Student: The target is a DUF3168 domain-containing protein from Actinomycetes.

Target sequence: MNPIKKAAERLHQALVPVKGVRVYPDIGPDVSPPAAVIGPPALTWEGLPGCGGEPTSGRFGVWVVVDDDDRSVSRLIELVPPVAAALDAVDDAVVVRADPTTYPGSSKDLPAYQIQVDMALGG

Starting minibinder sequence: QDLGIARRVLDKIAKMLARGEIDSESRTFNLFTRKIEEELAGDNSPLAQRHRREFEELKAQAEARAEANRQQ

Here is the predicted structure of the unmutated complex.
Amino acid sequence: MNPIKKAAERLHQALVPVKGVRVYPDIGPDVSPPAAVIGPPALTWEGLPGCGGEPTSGRFGVWVVVDDDDRSVSRLIELVPPVAAALDAVDDAVVVRADPTTYPGSSKDLPAYQIQVDMALGG
Amino acid sequence: QDLGIARRVLDKIAKMLARGEIDSESRTFNLFTRKIEEELAGDNSPLAQRHRREFEELKAQAEARAEANRQQ
Repeated sequence: MNPIKKAAERLHQALVPVKGVRVYPDIGPDVSPPAAVIGPPALTWEGLPGCGGEPTSGRFGVWVVVDDDDRSVSRLIELVPPVAAALDAVDDAVVVRADPTTYPGSSKDLPAYQIQVDMALGG
Repeated sequence: QDLGIARRVLDKIAKMLARGEIDSESRTFNLFTRKIEEELAGDNSPLAQRHRREFEELKAQAEARAEANRQQ
């Protein structure tokens, strides 16, 4: 399995037991909030000579997405910590930060946080 | 700089070393080393200095594991 896909699958499996969110392994407009959405990583090539052209680490974005109403912020505050904790529990990953943002839904942008997770790839 | 990130990364390194899963040549160890260096950079607080000392101990363990692996 591709190391990037393998890393993404590990994050997906870590999120499966998190209550209160539906987990999506890919970005897409048809999410059913509350949701956790695993995006593609920003890739890094460390030590270019001898790396063989393969990335050595990735920074994944994981969006926590809720419905846009007067409880959105309250729901995000409740959901982000357990989602982040589940991601950080993956041994070769570390949660770096979570930033408020919006997620492009099918009819409108939805309130969200983007959690950034660093993982080693390969090796 | 985030000492919480450094603390969590140190804990992960210690756990993985205890389980024999990494050494100083592992890609995970290299990534986590950079994270610790980034989060401790320029921080001279007593907590940051404690984290640096712990990290030096873990580096020594990781190097010893790598040396043992090379001799097999």

All structures and binding outcomes here are computed predictions, not assay measurements.

What does the binder replacement A6S do?

Tutor: Predicted affinity increases. Position 6, in the binder's first helix, makes no steady target contact as alanine or serine, so the contacts do not explain the gain. This variant becomes the parent sequence, the best design so far and the basis for comparison.

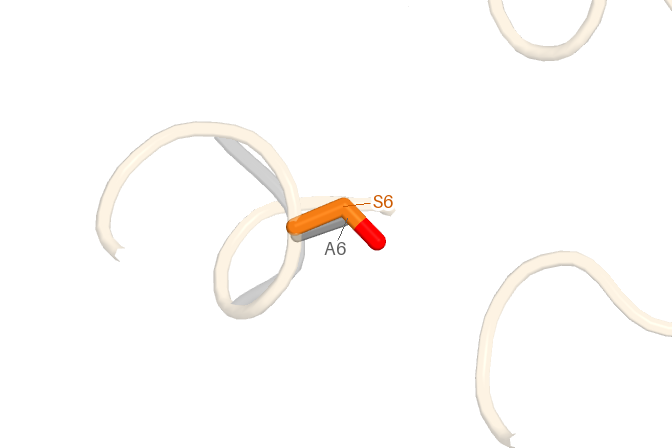
A6S has no target residue near enough to draw; close-ups show old side chains in gray, new ones in orange and target residues in blue. Each close-up shows one of several predicted models, with close polar atoms joined by dashes; only those that persist from model to model count as bonds in the text.

Student: What about V9L with K35R?

Tutor: The modelled interface deteriorates. Leucine in helix 1 still meets target V94, and arginine in helix 2 keeps lysine's salt bridge to target D118 and its proximity to the target's like-charged R59. Binder L31 gains target S57, but binder F32 and R34 lose their packing against target V94 and E46, respectively. The larger side chains may disturb their neighbours.

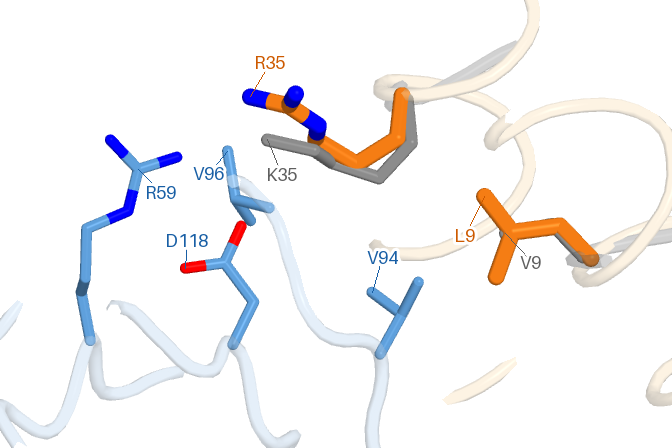
V9L and K35R with target R59, V94, V96 and D118.

Student: How does R27K with L47E fare?

Tutor: The predicted effect is positive, and both replacements enter the parent sequence. In helix 2, lysine keeps arginine's hydrogen bond to the backbone of target L121 and adds a backbone-to-backbone bond with target G123, while giving up target L48, C51, P55 and T56. Binder position 47, in helix 3, has no steady contact either way. Neither replacement can be credited alone.

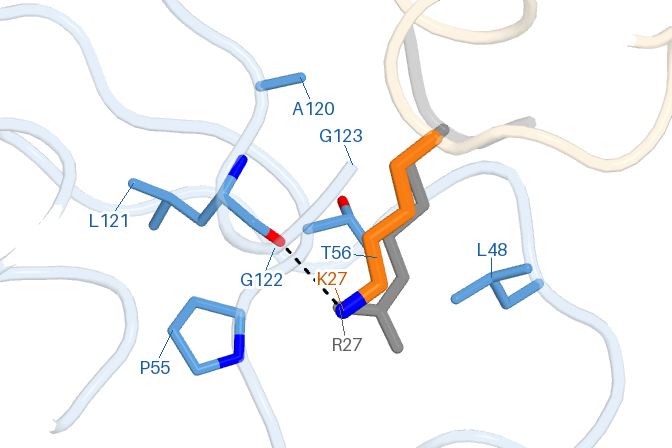
R27K with target L48, P55, T56, L121 and G123.

Student: And V9A with K35L?

Tutor: The modelled interface improves, so both are carried forward. Alanine only grazes target V94, which valine rested against, but leucine 35 now lies against target V94 and D118. The salt bridge to D118 goes, as does the like-charge pairing with target R59, so nonpolar packing may suit this mixed-charge patch better. Binder K27 also gains target L48 and C51, and binder N30 gains L48, while binder R34 loses packing with target E46.

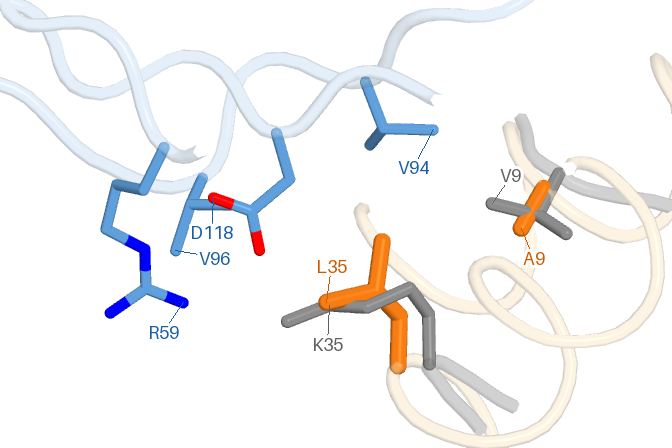
V9A and K35L with target R59, V94, V96 and D118.

Student: What happens with R8I and K12H?

Tutor: Predicted affinity is far lower. In the parent sequence, R8 in helix 1 forms a salt bridge with target D88 and bonds to the backbone of target V95, while K12 bonds to the target backbone at D88, V90 and A93. The variant adopts a different pose, with isoleucine against target I77 and histidine against target P100 and Y113. The lost polar network probably helps position the binder.

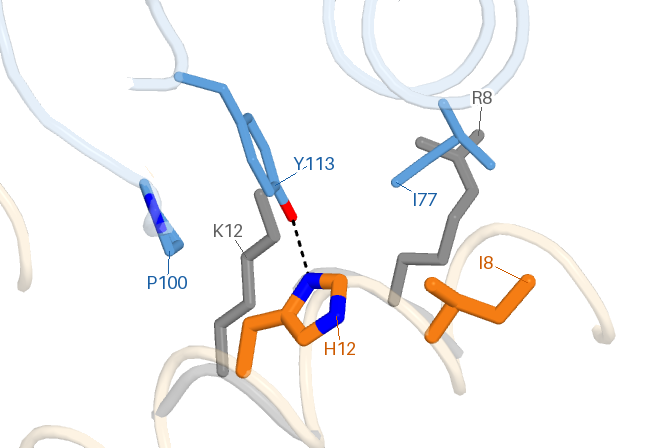
R8I and K12H, with the old binder laid onto the new pose, beside target I77, P100 and Y113.

Student: What does K15R with E25P give?

Tutor: This pair is predicted to diminish binding. Position 15 in helix 1 loses its faint contact with target D91, while proline in the binder's loop brushes target L48 as glutamate did. Binder K27 loses target C51 and binder N30 loses target L48, perhaps because proline reshapes the approach to helix 2.

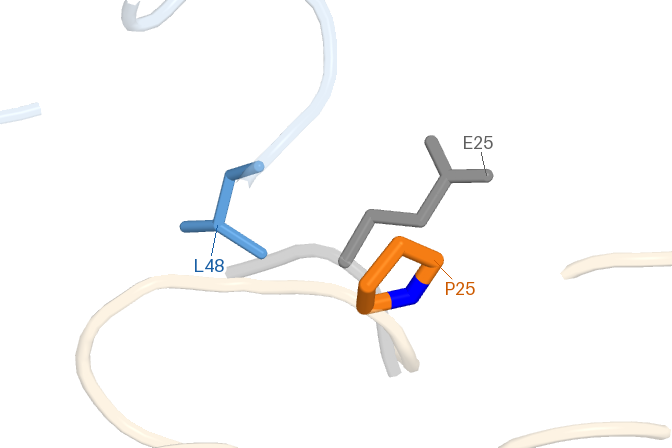
E25P beside target L48.

Student: And K12I alone?

Tutor: Predicted affinity decreases sharply, and the binder cannot be placed reliably. Isoleucine's side chain cannot donate the hydrogen bonds that lysine makes to the target backbone at D88, V90 and A93, which suggests that these bonds are an anchor.

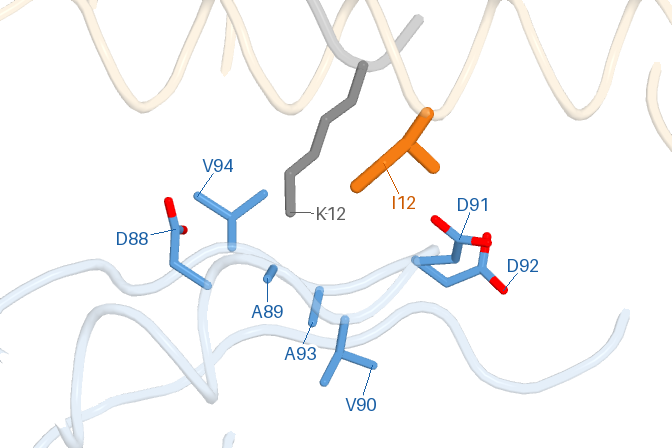
K12I with target D88 through V94.

Student: How about S26A with L31H?

Tutor: The predicted effect is strongly negative, with no dependable pose. Binder S26, in the loop, only skims target L48 and G123, whereas L31 in helix 2 nestles against target S57, D118, M119 and A120. A polar ring may fit that site poorly, though the loop replacement could contribute.

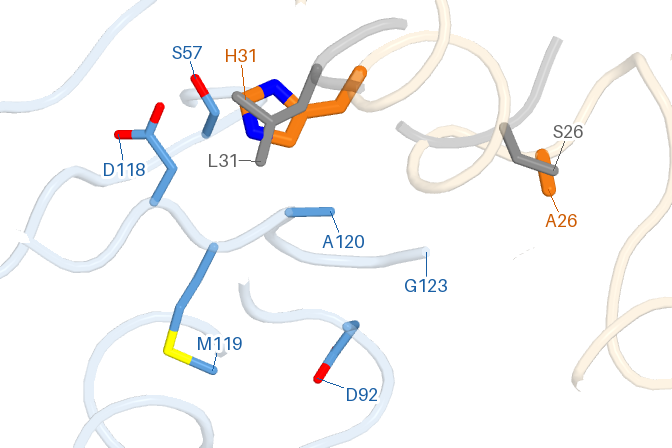
S26A and L31H with target S57, D118, M119, A120 and G123.

Student: What comes of N30Y with L35R?

Tutor: The modelled interface deteriorates badly. Tyrosine in helix 2 touches target E46 and L48, as asparagine did. Arginine trades leucine's contact with target V94 for a salt bridge to target D118, bringing positive charge back near target R59, plausibly a poor exchange. Binder K27 also loses target C51, and binder T28 and R34 lose hydrogen bonds to target D92 and S57.

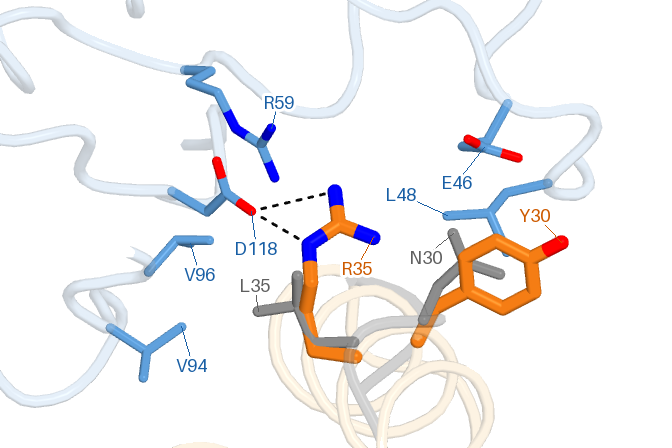
N30Y and L35R with target E46, L48, R59, V94 and D118.

Student: And F32R?

Tutor: Predicted affinity is much lower, and the binder's placement becomes uncertain. Phenylalanine in helix 2 covers target D92, A93 and V94. A flexible, charged arginine probably cannot replace that broad nonpolar face, even with an aspartate nearby.

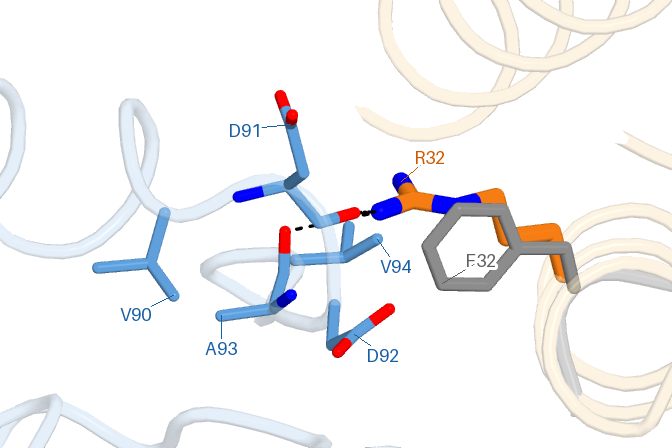
F32R with target V90 through V94.

Student: What does E21A do?

Tutor: Predicted affinity is essentially unchanged, so the parent sequence stays. Alanine removes a negative charge in the binder's loop near target D91 and makes no steady contact itself. That apparent repulsion seems to cost little.

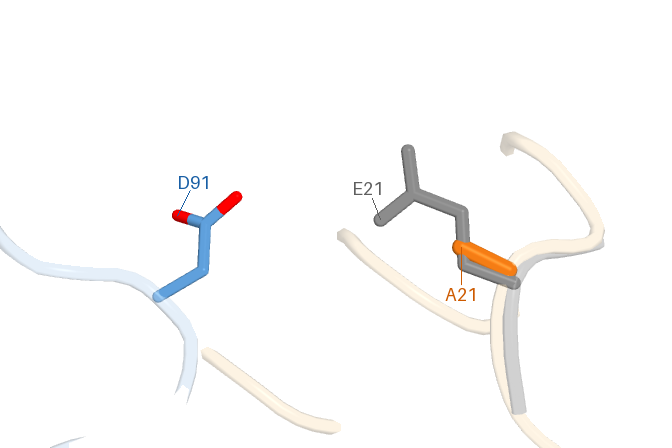
E21A beside target D91.

Student: What about F32Y with L35I?

Tutor: This variant is predicted to diminish binding greatly, and no trustworthy pose emerges. Tyrosine adds a hydroxyl to the ring that lay against target D92, A93 and V94, while isoleucine moves the side-chain branch beside target V94 and D118. Either could spoil a close fit.

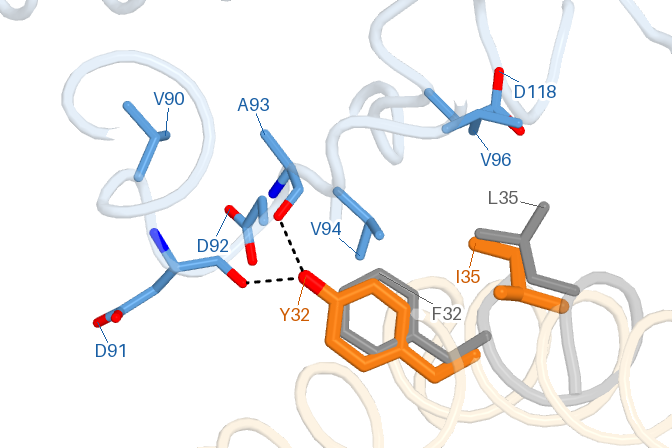
F32Y and L35I with target D92, A93, V94 and D118.

Student: And K27G with L31V?

Tutor: Predicted affinity decreases steeply, leaving the pose unresolved. Glycine removes the side chain that reached target L48, C51 and T56, and valine has less reach than leucine toward target M119 and A120. Both also favor helices less, so helix 2 may lose stability along with contacts.

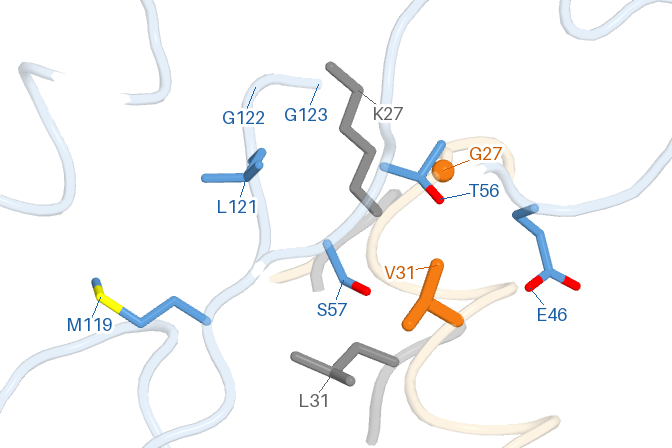
K27G and L31V with target T56, S57, M119 and L121.

Student: How does S26A with L35I turn out?

Tutor: The predicted effect is heavily negative. Alanine loses serine's light touch on target L48 and G123, while isoleucine retains contact with target V94 and D118. These small differences do not explain so large a drop. Serine may help start helix 2, or leucine's shape may matter, but this variant cannot separate the two.

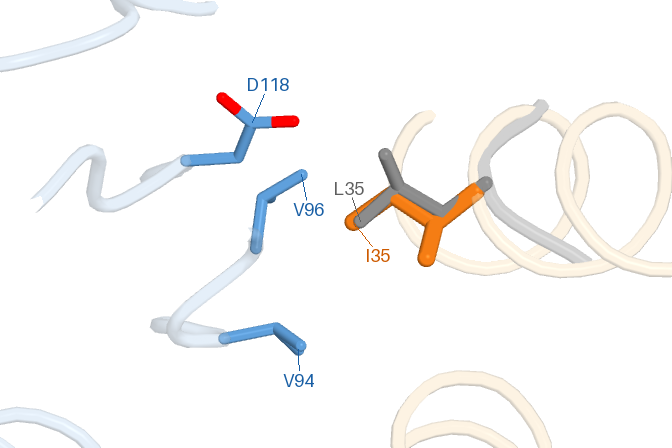
L35I with target V94, V96 and D118.

Student: What happens with M16Y?

Tutor: Predicted affinity stays about level, and methionine is retained. In helix 1, tyrosine keeps methionine's contact with target D91 and adds hydrogen bonds to it and to the backbone of target D92. However, binder R19 loses its salt bridge to D91 and binder K27 loses target C51, while binder E21 no longer sits near D91's like charge. Gains and losses may cancel.

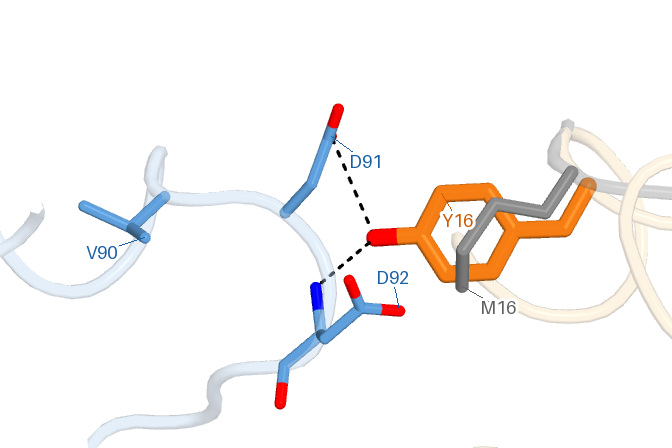
M16Y with target V90, D91 and D92.

Student: And S26N?

Tutor: Predicted affinity is lower. Asparagine lacks serine's glancing contacts with target L48 and G123. Because this replacement comes alone, it shows a preference for serine, possibly because a small hydroxyl side chain suits the turn into helix 2.

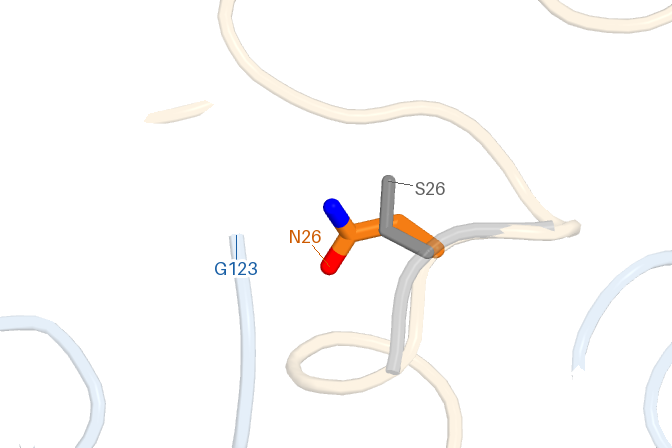
S26N beside target G123.

Student: What does L31F give?

Tutor: The modelled interface deteriorates markedly. Phenylalanine meets target S57, D118, M119 and A120 just as leucine does, and binder K12 and R34 gain packing with target V94 and E46. Yet binder K27 loses target L48, C51 and T56, so the bulkier ring may shift the start of helix 2 away.

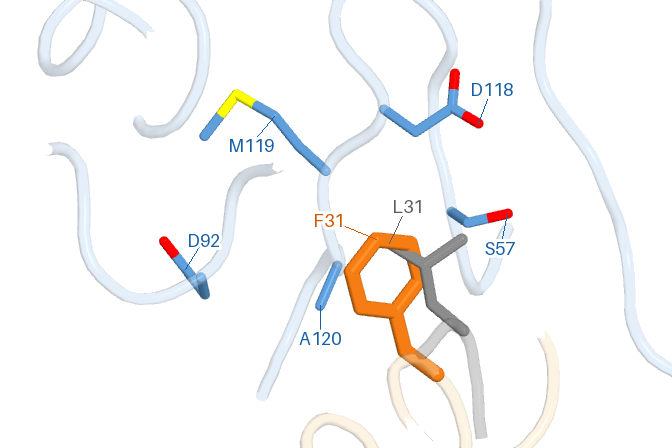
L31F with target S57, D92, D118, M119 and A120.

Student: How about R34P with L35K?

Tutor: Predicted affinity is far lower. Proline loses arginine's salt bridge to target E46 and hydrogen bond to target S57, and probably distorts helix 2. Lysine keeps contact with target V94 and forms a salt bridge with target D118, but sits near the target's positive R59. Binder L31 also loses target S57. Either replacement could be responsible.

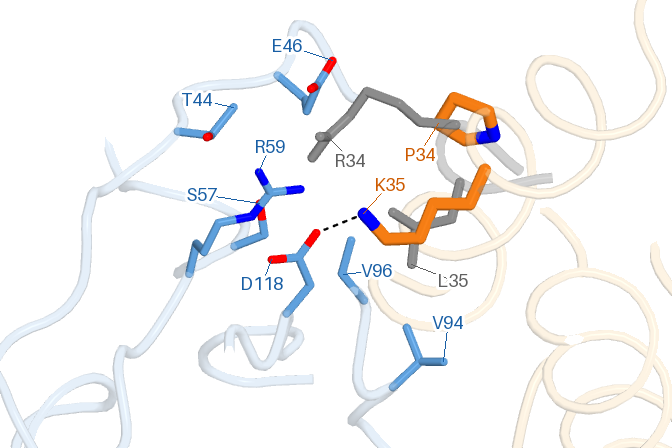
R34P and L35K with target E46, S57, R59, V94 and D118.

Student: And K27Q?

Tutor: The predicted effect is negative. Glutamine keeps target T56 and makes a backbone-to-backbone bond with target G123, but loses lysine's contacts with target L48, C51 and L121. Binder T28 loses its hydrogen bond to target D92, and binder N30 loses target L48. Lysine's length or charge may seat this end of the helix better.

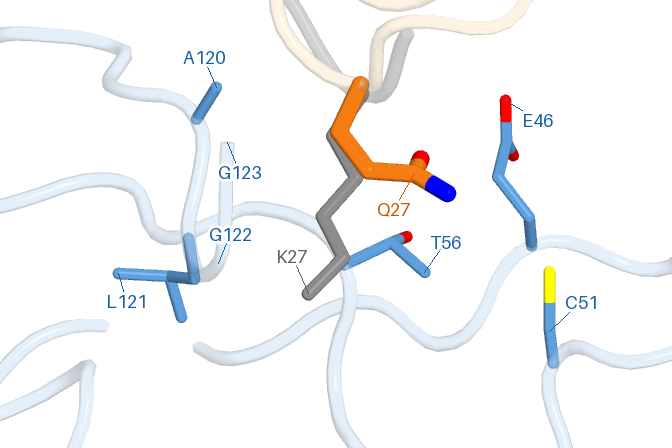
K27Q with target C51, T56, L121 and G123.

Student: Which design is best overall?

Tutor: The one carrying A6S, V9A, R27K, K35L and L47E. Its predicted affinity is far higher than the starting design's, and its interface is modelled with confidence.

Final sequence: QDLGISRRALDKIAKMLARGEIDSESKTFNLFTRLIEEELAGDNSPEAQRHRREFEELKAQAEARAEANRQQ

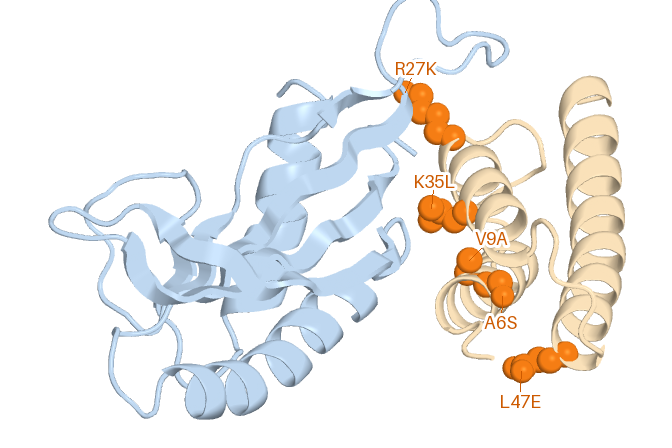
The whole final complex, with the target pale blue, the binder pale orange and side chains that differ from the start as orange spheres.

Student: What does this target want from a binder?

Tutor: The predictions favor polar anchors on helix 1 and closely fitted nonpolar side chains on helix 2. Binder K12 bonds to the target backbone at D88, V90 and A93, supported by binder R8 pairing with D88. Leucine suits binder position 31, against target S57 and D118 through A120, and phenylalanine suits position 32, against target D92 through V94. Leucine at binder position 35 and arginine at 34 also appear favored, though that evidence comes from paired replacements. At the start of helix 2, serine is preferred to asparagine at 26, and lysine to glutamine at 27.

The predictions disfavor a nonpolar replacement for binder K12, extra bulk at 31 and arginine at 32, and probably also positive charge or isoleucine at 35 and glycine or proline within helix 2. Binder positions 16 and 21 look more tolerant, but adding hydrogen bonds or removing a like charge there brings no predicted gain.